# Reading an Antibody Interface on a DUF5666 Domain Protein, Mutation by Mutation

## The starting design and how it sits

The target is a DUF5666 domain-containing protein from Pseudomonadota, and the sequence shown may be one domain of it. The binder is an antibody Fv, a heavy variable domain (H:) paired with a light one (L:). Every structure and every outcome here is computed; nothing has been measured.

Target sequence: MNSKIWHGLGAAGLALVLGASAALAQQPQMMRVRGTIEKVDGNTLTVKARDGVNLTIKTTDTVRVLGLAKASLADIGVDSYIGVTAMPQPDGSQKAVAIHIFTPQQRGVAEGHRPWDLQPNSTMTNAAVGSKVAAAEGNVLMMKYKGGEKKVVVTPQTSIVKVVPGEKSEIKAGAKIIIMGAAKQPDGTLQAAALYVGKDGITPPM

Starting design: VH: EVQLQQSGAELVKPGASVKISCKASGYTFTNSKMNWVKQSRGKSLEWIGYINTNTDEINYNQRFKGKATLTVDKSSSTAYIQLNSLTSEDSAVYYCARLIIQEVGLNEYWGQGTSVTVSS VL: DIVMTQTTSSLSASLGDRVTISCRASQDIDYNVNWYQQKPDGTVKLLLYYAKQLDSGVPSRFSGSGSGTDYSLTISNLEPEDIATYYCQQYKSLTRTFGGGTKLEIK

Modelled complex:
């Protein structure tokens, strides 16, 4: 329970500070990290980010590891839950740069459409596939989420991966990783409860 | 710590309906799948369905369509299962199980179970 | 529906033993299987998800293995608190299904 926000009278000053601000300002800032592990020292990782900057990432003994394995458009069917990194097109469609196929258990993760940070103007759409239609230039996926839908064009250049089991032993120097949300700590380090590791030398494409 | 508190045991007559509650505490109620599971005496666990507390998406086991209705009340952080047209075959313990939707990993918490006895 | 079969309905073993509980799916489930422990008092707990990932707080003597249609839960160094019934559950399909359970007793 953390629903003991009490009416008592503490509300006056605390509501000012704890109400809106506490939900936003006192929560750790979450950062996405893409990079290569340079060094592992117990539960402390040194990760070289895409811009060459080294980041210190703290984990725990219970850190969760999933893999990203190469997949193909054939692995995407109606009702698959996927994440699509895409570039918006003038006709309103989304041209897929990368697709990651979630496990069925992950269905519902971050459902919707939003700006993304893979490259300038990229987007991320997480949704179930409503239809898959072959076209002359590649397949079209219709994705529907609460509040909207997106037409996604998949090309031969689209990188497709799927989530697979990972092992804690894969957290080692040379591993290519993405951490979807690392918590920024006051001392400047980042804390991660989970990460994806690219299988067979794959750089996570999303 | 996340806790799920289910409503108390029910003794009901055939043909009646019953509504079991499952109140969540500890974490924000939204962004989860609330699952319901049946276990008859001496038997295995049987999945009834889930309701997504954010999107309202519901998925039923086909065997329970028409028997069970899943709902949520977001303002009270409570999920419900209503069982209709009860027969002796509906006598069982009913569990709620909350799966937190998250990118990597799994957090799943179970209620204590609610015994339903249908007797003529 | 995908049928999950645990052919062994009950097992007896000695403290300290290594025990393996098997589960077979009627079709390829691509690691989409959880393992649950149900204590005699009815309490249900997730042990492993995604075939072999330990849930938080689960002792390392529990492990999972397998692929395709065949999956296993292994308990090394059996302890008294491991008296329980163990269920596999697939979630490859939207309709989730459990195995019949394997009751573990200590000799």
């Amino acid at each position: 329970m953390n629903s003991k926000i009490w009416h008592g009278l503490g509300a006056a000053g605390l509501a000012l500070v704890l109400g809106a601000s506490a939900a936003l300002a006192q929560q750790p800032q979450m950062m996405r990290v893409r990079g290569t592990i340079e060094k592992v020292d117990g539960n402390t990782l040194t990760v070289k980010a895409r811009d060459g900057v080294n980041l210190t990432i703290k984990t725990t003994d219970t850190v969760r590891v999933l893999g990203l394995a190469k997949a193909s458009l054939a692995d995407i069917g109606v009702d698959s839950y996927i994440g699509v990194t895409a570039m918006p097109q003038p006709d309103g469609s989304q041209k897929a740069v990368a697709i990651h196929i979630f496990t069925p258990q992950q269905r519902g993760v971050a459902e919707g459409h939003r700006p993304w940070d893979l490259q300038p103007n990229s987007t991320m759409t997480n949704a179930a596939v409503g239809s898959k239609v072959a076209a002359a230039e590649g397949n079209v996926l219709m994705m529907k989420y609460k509040g909207g839908e997106k037409k996604v064009v998949v090309t031969p250049q689209t990188s497709i991966v799927k989530v697979v089991p990972g092992e804690k032993s894969e957290i080692k120097a040379g591993a290519k990783i993405i951490i979807m949300g690392a918590a920024k700590q006051p001392d400047g380090t980042l804390q991660a409860a989970a990460l994806y590791v690219g299988k067979d030398g794959i750089t996570p494409p999303m | 710590e996340v806790q799920l508190q289910q409503s108390g045991a029910e003794l009901v007559k055939p043909g009646a309906s019953v509504k079991i509650s499952c109140k969540a505490s500890g974490y924000t109620f939204t962004n989860s799948k609330m699952n319901w599971v049946k276990q008859s005496r001496g038997k295995s666990l049987e999945w009834i369905g889930y309701i997504n507390t954010n999107t309202d998406e519901i998925n039923y086991n086909q065997r329970f369509k028409g028997k069970a209705t899943l709902t949520v009340d977001k303002s009270s952080s409570t999920a419900y299962i209503q069982l209709n047209s009860l027969t002796s075959e509906d006598s069982a313990v009913y569990y709620c199980a909350r799966l937190i939707i998250q990118e990597v990993g799994l957090n799943e918490y179970w209620g204590q179970g609610t015994s339903v006895t249908v007797s003529s | 529906d995908i049928v999950m079969t645990q052919t062994t309905s009950s097992l007896s073993a000695s403290l300290g033993d290594r025990v393996t509980i098997s589960c077979r799916a009627s079709q390829d489930i691509d690691y989409n299987v959880n393992w649950y422990q149900q204590k005699p008092d009815g309490t249900v707990k997730l042990l492993l998800y995604y075939a072999k990932q330990l849930d938080s707080g689960v002792p390392s003597r529990f492990s999972g293995s397998g692929s395709g249609t065949d999956y296993s839960l292994t308990i090394s160094n059996l302890e008294p608190e491991d008296i329980a019934t163990y269920y596999c559950q697939q979630y490859k399909s939207l309709t989730r299904t459990f195995g019949g359970g394997t009751k573990l007793e200590i000799k």

Residues are numbered sequentially along each chain, so these are not standard antibody numbers. Residues with a prefix belong to the binder; those without belong to the target.

In the modelled complex, the heavy chain's third loop (CDR-H3) lies along target strands. H:V104 nestles against R64, L66, A194 and Y196, while H:E103 reaches Y196 and the backbone of Q106. H:K33 hydrogen-bonds to the backbone of Q105 and R107, and H:E57 forms a salt bridge with R107. On the light chain, L:Y50 covers L66, T103 and the V163–P165 stretch, L:Y91 rests on P104 and Q105, and L:D30 and L:K52 form salt bridges with K162 and E167.

Each trial mutates the parent sequence, meaning the best design so far. A variant predicted to bind better becomes the new parent; otherwise the parent stays.

## Trial 1: H:G105A + L:D30V

With H:G105A + L:D30V, this binder is predicted to grip the target far worse than the parent sequence, which stays in place. H:G105, in CDR-H3, only grazes R64, while L:D30, in CDR-L1, pairs its negative charge with K162. The model gives no trustworthy placement for the variant. Valine carries no charge, so losing the salt bridge probably contributes, though the effect of H:G105A cannot be separated out.

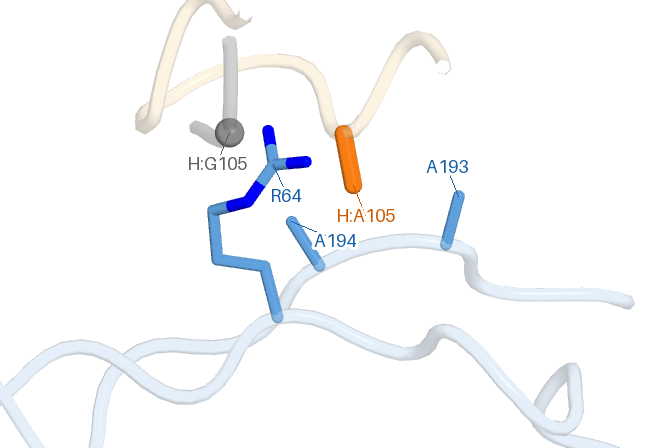
H:G105A near target residues R64, A193 and A194, with the old side chain in gray, the new one in orange and the target's residues in blue. Dashes in these pictures mark polar contacts in a single prediction; the description keeps to bonds found in a majority of the models.

## Trial 2: H:G105Y + L:L94D

H:G105Y + L:L94D within the binding region is predicted to disfavor binding strongly, and the parent sequence is kept. Glycine at H:105 has no side chain, and tyrosine puts a large one beside R64. In CDR-L3, L:L94 lightly touches D79. The variant's pose is too uncertain to read new contacts from, but an aspartate facing D79 would set two negative charges near each other, a plausible part of the loss.

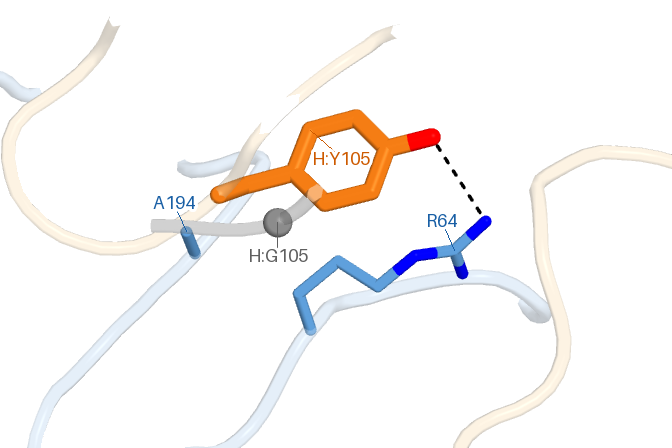
H:G105Y near target residues R64 and A194.

## Trial 3: L:Y31W + L:N34L + L:L94V

Shown here is the binder carrying L:Y31W + L:N34L + L:L94V, which is predicted to fall far short of the parent sequence; the parent is unchanged. L:Y31 packs on P165, L:N34 makes slight contact with Q105, and L:L94 does the same with D79. No dependable pose emerges for the variant. One possible factor is L:N34L, which replaces a polar side chain with a greasy one next to the polar Q105, but the three mutations are not isolated.

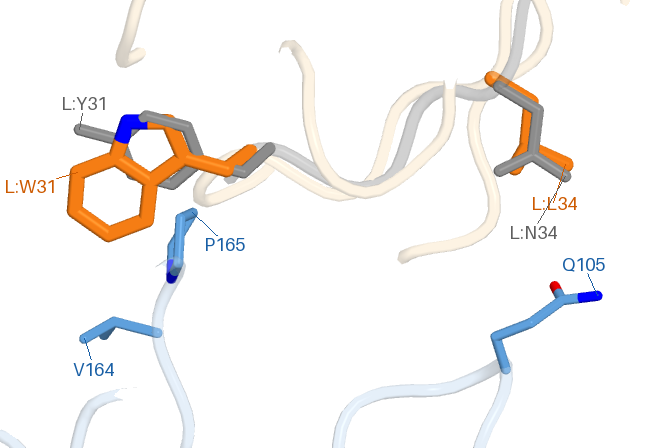
L:Y31W and L:N34L near target residues Q105, V164 and P165.

## Trial 4: H:E57D + L:Y91R

From what the model says, H:E57D + L:Y91R likely diminishes binding, a plain loss, so neither mutation is carried forward. In the parent, H:E57 in CDR-H2 holds R107 through a salt bridge, and L:Y91 in CDR-L3 packs on P104 and Q105. The variant's contacts cannot be read with confidence. Aspartate keeps the negative charge on a shorter side chain, so it may reach R107 less well. How much L:Y91R matters is left open.

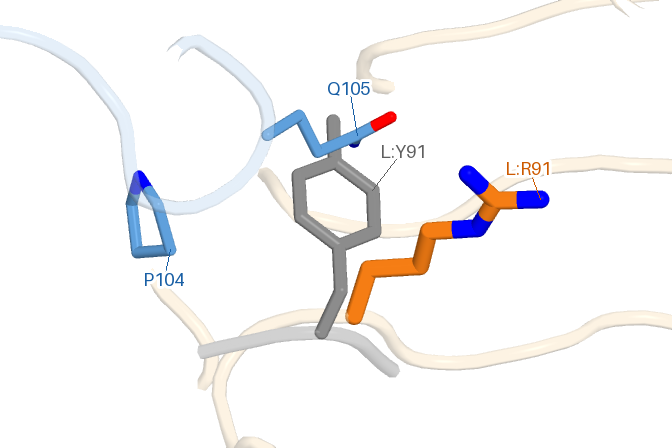
L:Y91R near target residues P104 and Q105.

## Trial 5: H:E103M + L:N34T + L:K52R

With H:E103M + L:N34T + L:K52R, this binder is predicted to hold the target far less well, and the parent sequence remains. H:E103 is a busy CDR-H3 residue: it packs on V109, M180 and Y196, hydrogen-bonds to Y196, and uses its own backbone to bond with Q106 and Y196. L:K52 has a salt bridge with E167, and L:N34 brushes Q105. The variant has no reliable pose. Methionine cannot replace glutamate's charge or its side-chain hydrogen bond, which may explain some of the drop.

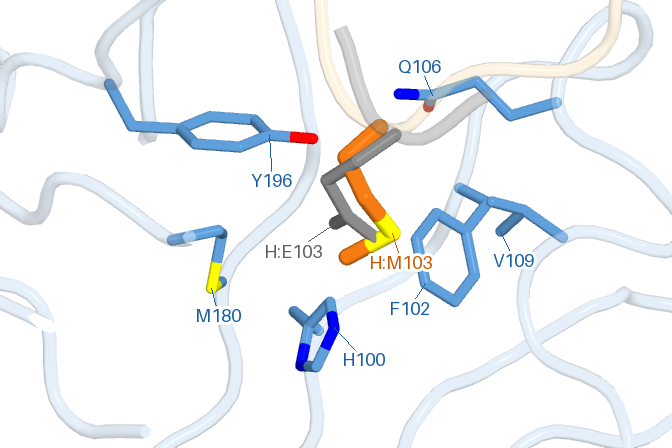
H:E103M near target residues H100, F102, Q106, V109, M180 and Y196.

## Trial 6: H:Y50W + L:Q53I + L:L94Y

H:Y50W + L:Q53I + L:L94Y is predicted to disfavor binding by a wide margin, leaving the parent sequence as it was. H:Y50 and L:L94 touch R107 and D79 only lightly. L:Q53, in CDR-L2, does more, hydrogen-bonding to the backbone of G166. The model cannot place the variant convincingly. Isoleucine has no polar group to make that bond, a likely cost, though the two new aromatic side chains may matter too.

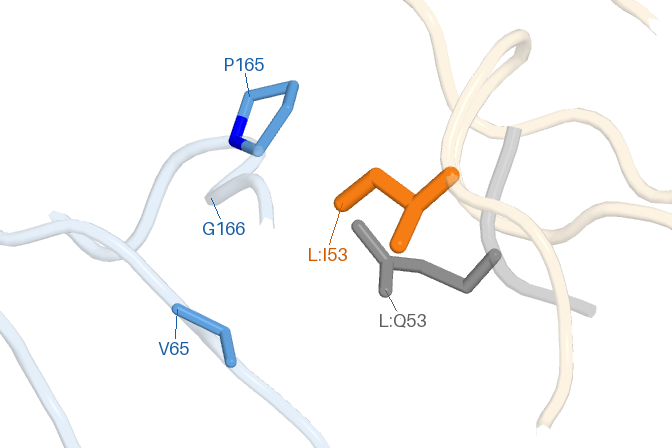
L:Q53I near target residues V65, P165 and G166.

## Trial 7: L:Y91F + L:R96Y

Shown here is the binder carrying L:Y91F + L:R96Y, which is predicted to outperform the parent sequence and becomes the new parent. L:F91 still packs on Q105 but gives up P104, while L:Y96 now lightly touches P104 where L:R96 had touched Q105. Elsewhere, L:N34 gains a hydrogen bond to Q105 and H:E57 now packs on R107. Phenylalanine keeps the aromatic ring at position 91, which may be why Q105 stays covered. Which mutation brings the gain is unresolved.

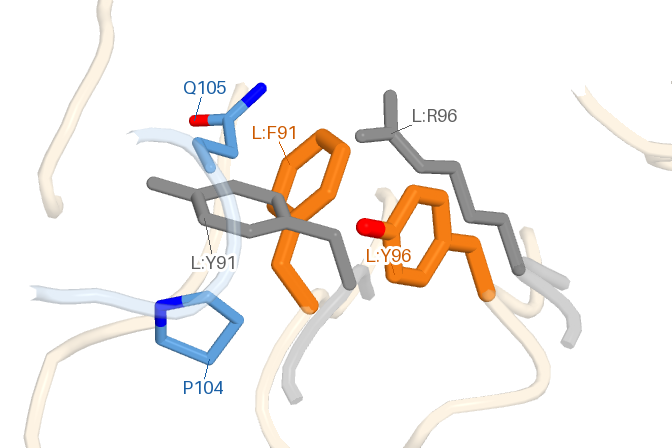
L:Y91F and L:R96Y near target residues P104 and Q105.

## Trial 8: H:V104L + L:Y49F + L:Y50V

From what the model says, H:V104L + L:Y49F + L:Y50V likely weakens binding severely, and the parent sequence carries on. H:V104 packs on L66, A194, L195 and Y196. L:Y50 packs on L66, T103 and P165 and hydrogen-bonds to T103, while L:Y49 sits lightly against R64. No firm pose is available for the variant. Valine at L:50 lacks both the ring and the hydroxyl of tyrosine, so that change is a reasonable suspect, but not a proven one.

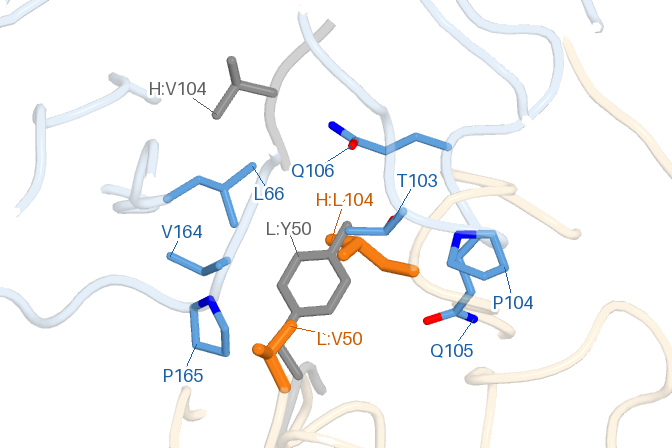
H:V104L and L:Y50V, laid onto the earlier design's pose, near target residues L66, T103, P104, Q105, Q106, V164 and P165.

## Trial 9: H:T55N + L:Y50K

With H:T55N + L:Y50K, this binder is expected to grip the target much worse, so the parent sequence holds. H:T55, in CDR-H2, packs on E111, and L:Y50 has the same packing and hydrogen bond as in the previous trial. The variant's arrangement is again unclear. Lysine swaps an aromatic ring for a flexible charged chain, a poor match for the largely nonpolar surface of L66 and P165. H:T55N may add to the loss.

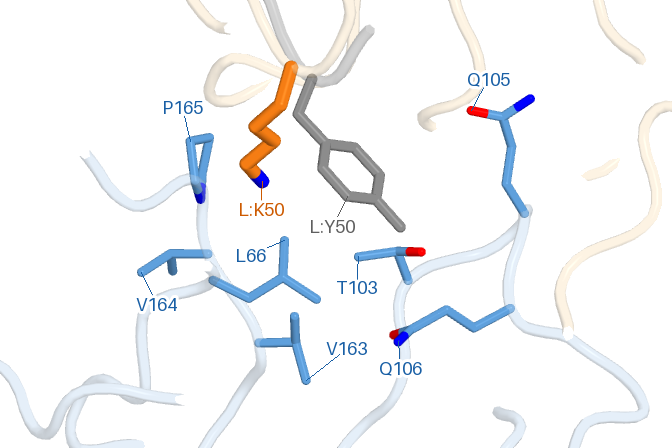
L:Y50K, laid onto the earlier design's pose, near target residues L66, T103, Q105, Q106, V163, V164 and P165.

## Trial 10: H:K33E + H:N107E + L:N32F

H:K33E + H:N107E + L:N32F within the binding region is predicted to disfavor binding heavily, and none of the three is kept. H:K33, in CDR-H1, packs on R107 and hydrogen-bonds to the backbone of Q105 and R107. H:N107 only skims R64, and L:N32 packs on P104. The model commits to no pose for the variant. Glutamate reverses lysine's charge and probably cannot keep the same backbone bonds, but the other two mutations remain possible causes.

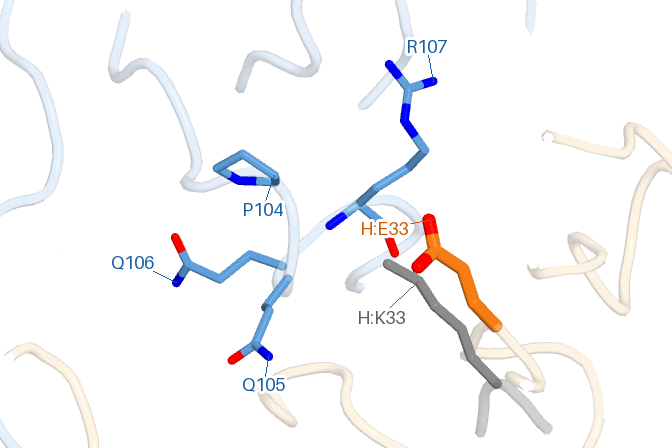
H:K33E near target residues P104, Q105, Q106 and R107.

## Trial 11: L:A51L + L:F91Y + L:L94R

Shown here is the binder carrying L:A51L + L:F91Y + L:L94R, which is predicted to surpass the parent sequence and replaces it. L:L51 now packs on P165, where alanine had no steady contact. L:Y91 regains P104 and hydrogen-bonds to Q105. L:R94 forms a salt bridge with D79 and packs on R107, despite the like charge there. In exchange, H:K33 and H:E57 lose packing on R107, and L:N34 loses its bond to Q105. The new pairing of opposite charges at D79 is a likely contributor, not an isolated cause.

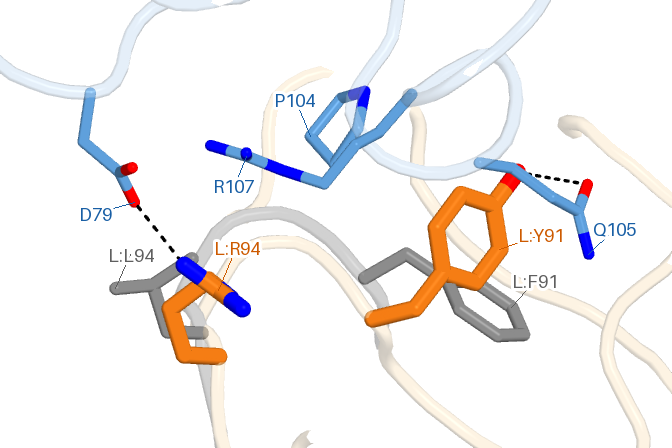
L:F91Y and L:L94R near target residues D79, P104, Q105 and R107.

## Trial 12: H:F29S + L:Y91H

From what the model says, H:F29S + L:Y91H likely enhances binding, and the pair joins the parent sequence. The contacts do not explain why. H:29, in CDR-H1, has no steady contact with the target before or after. L:H91 still packs on Q105 but loses tyrosine's packing on P104 and its hydrogen bond to Q105.

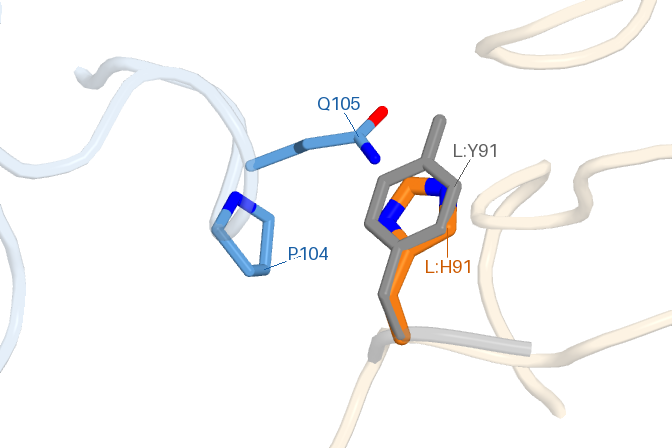
L:Y91H near target residues P104 and Q105.

## Trial 13: H:N107T + L:N32F + L:H91Y

With H:N107T + L:N32F + L:H91Y, this binder is predicted to grip the target far worse, and the parent sequence stands. On paper the contacts look richer: L:F32 packs on T103 as well as P104, and L:Y91 recovers P104 and the bond to Q105. H:T107 merely loses a slight touch on R64. The contacts therefore leave the drop unexplained. Since tyrosine at L:91 served in an earlier parent, H:N107T or L:N32F seems the likelier source.

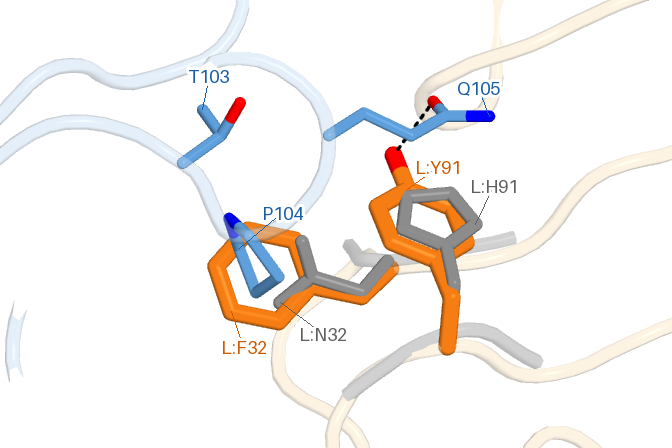
L:H91Y and L:N32F near target residues T103, P104 and Q105.

## Trial 14: L:L51P + L:L54K + L:H91R

L:L51P + L:L54K + L:H91R is predicted to have a neutral influence on binding, and the parent sequence is retained. L:P51 still packs on P165, and L:K54, like leucine before it, just reaches R64. L:R91 packs on Q105 and adds a hydrogen bond to it. L:N34 also bonds to Q105, and the backbone of H:L106 bonds to R64. Keeping the main nonpolar contact at P165 may help explain the even result.

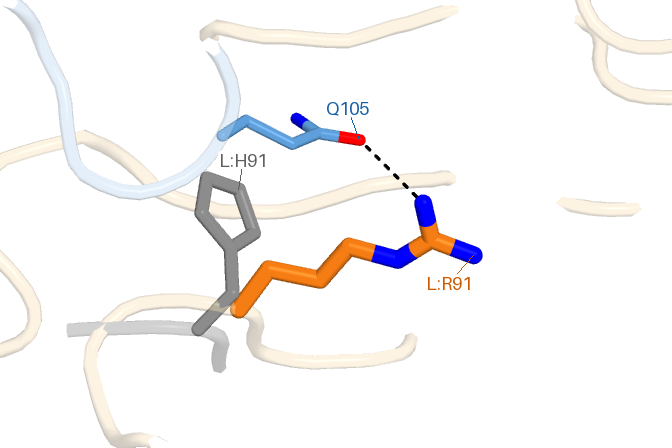
L:H91R near target residue Q105.

## The final design and what this target wants

The best design overall is the parent from trial 12, predicted to bind far better than the starting design. It carries H:F29S, L:A51L, L:Y91H, L:L94R and L:R96Y.

Final design: VH: EVQLQQSGAELVKPGASVKISCKASGYTSTNSKMNWVKQSRGKSLEWIGYINTNTDEINYNQRFKGKATLTVDKSSSTAYIQLNSLTSEDSAVYYCARLIIQEVGLNEYWGQGTSVTVSS VL: DIVMTQTTSSLSASLGDRVTISCRASQDIDYNVNWYQQKPDGTVKLLLYYLKQLDSGVPSRFSGSGSGTDYSLTISNLEPEDIATYYCQQHKSRTYTFGGGTKLEIK

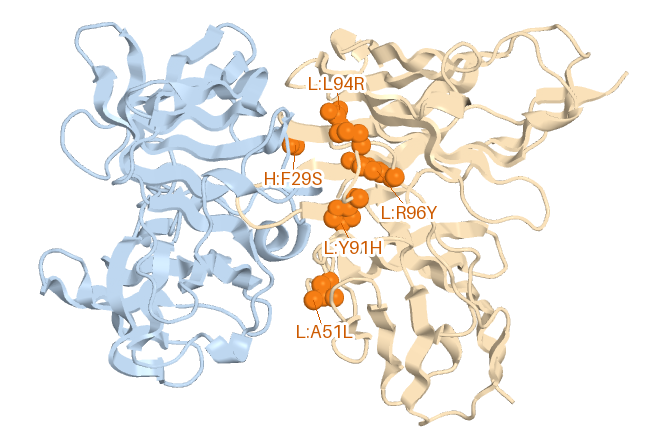
The whole final complex, with the target in pale blue, the binder in pale orange and the side chains that differ from the start as orange spheres.

The predictions favor a binder that matches this target's scattered charges. Acids suit H:56, H:57 and L:30, facing K146, R107 and K162. An arginine suits L:94, facing D79; aspartate, valine and tyrosine there all appeared in losing combinations.

Between the charges, the surface wants nonpolar and aromatic cover. Tyrosine at L:50 is the safest choice, since both valine and lysine came with large losses. Valine at H:104 fits the strand surface, and a nonpolar residue at L:51 can cover P165.

Several polar side chains also look worth keeping: H:K33 and L:Q53 for their bonds to the target's backbone, and H:E103 for its place near Q106 and Y196. Position L:91 is more forgiving, as tyrosine, phenylalanine, histidine and arginine all occur in designs that hold up.

The predictions advise against filling H:G105, where alanine and tyrosine both came with large losses, and against L:N32F with a change at H:N107, a pairing that failed twice. Most of these mutations were tried in company, so each lesson is a well-founded suspicion, not a settled rule.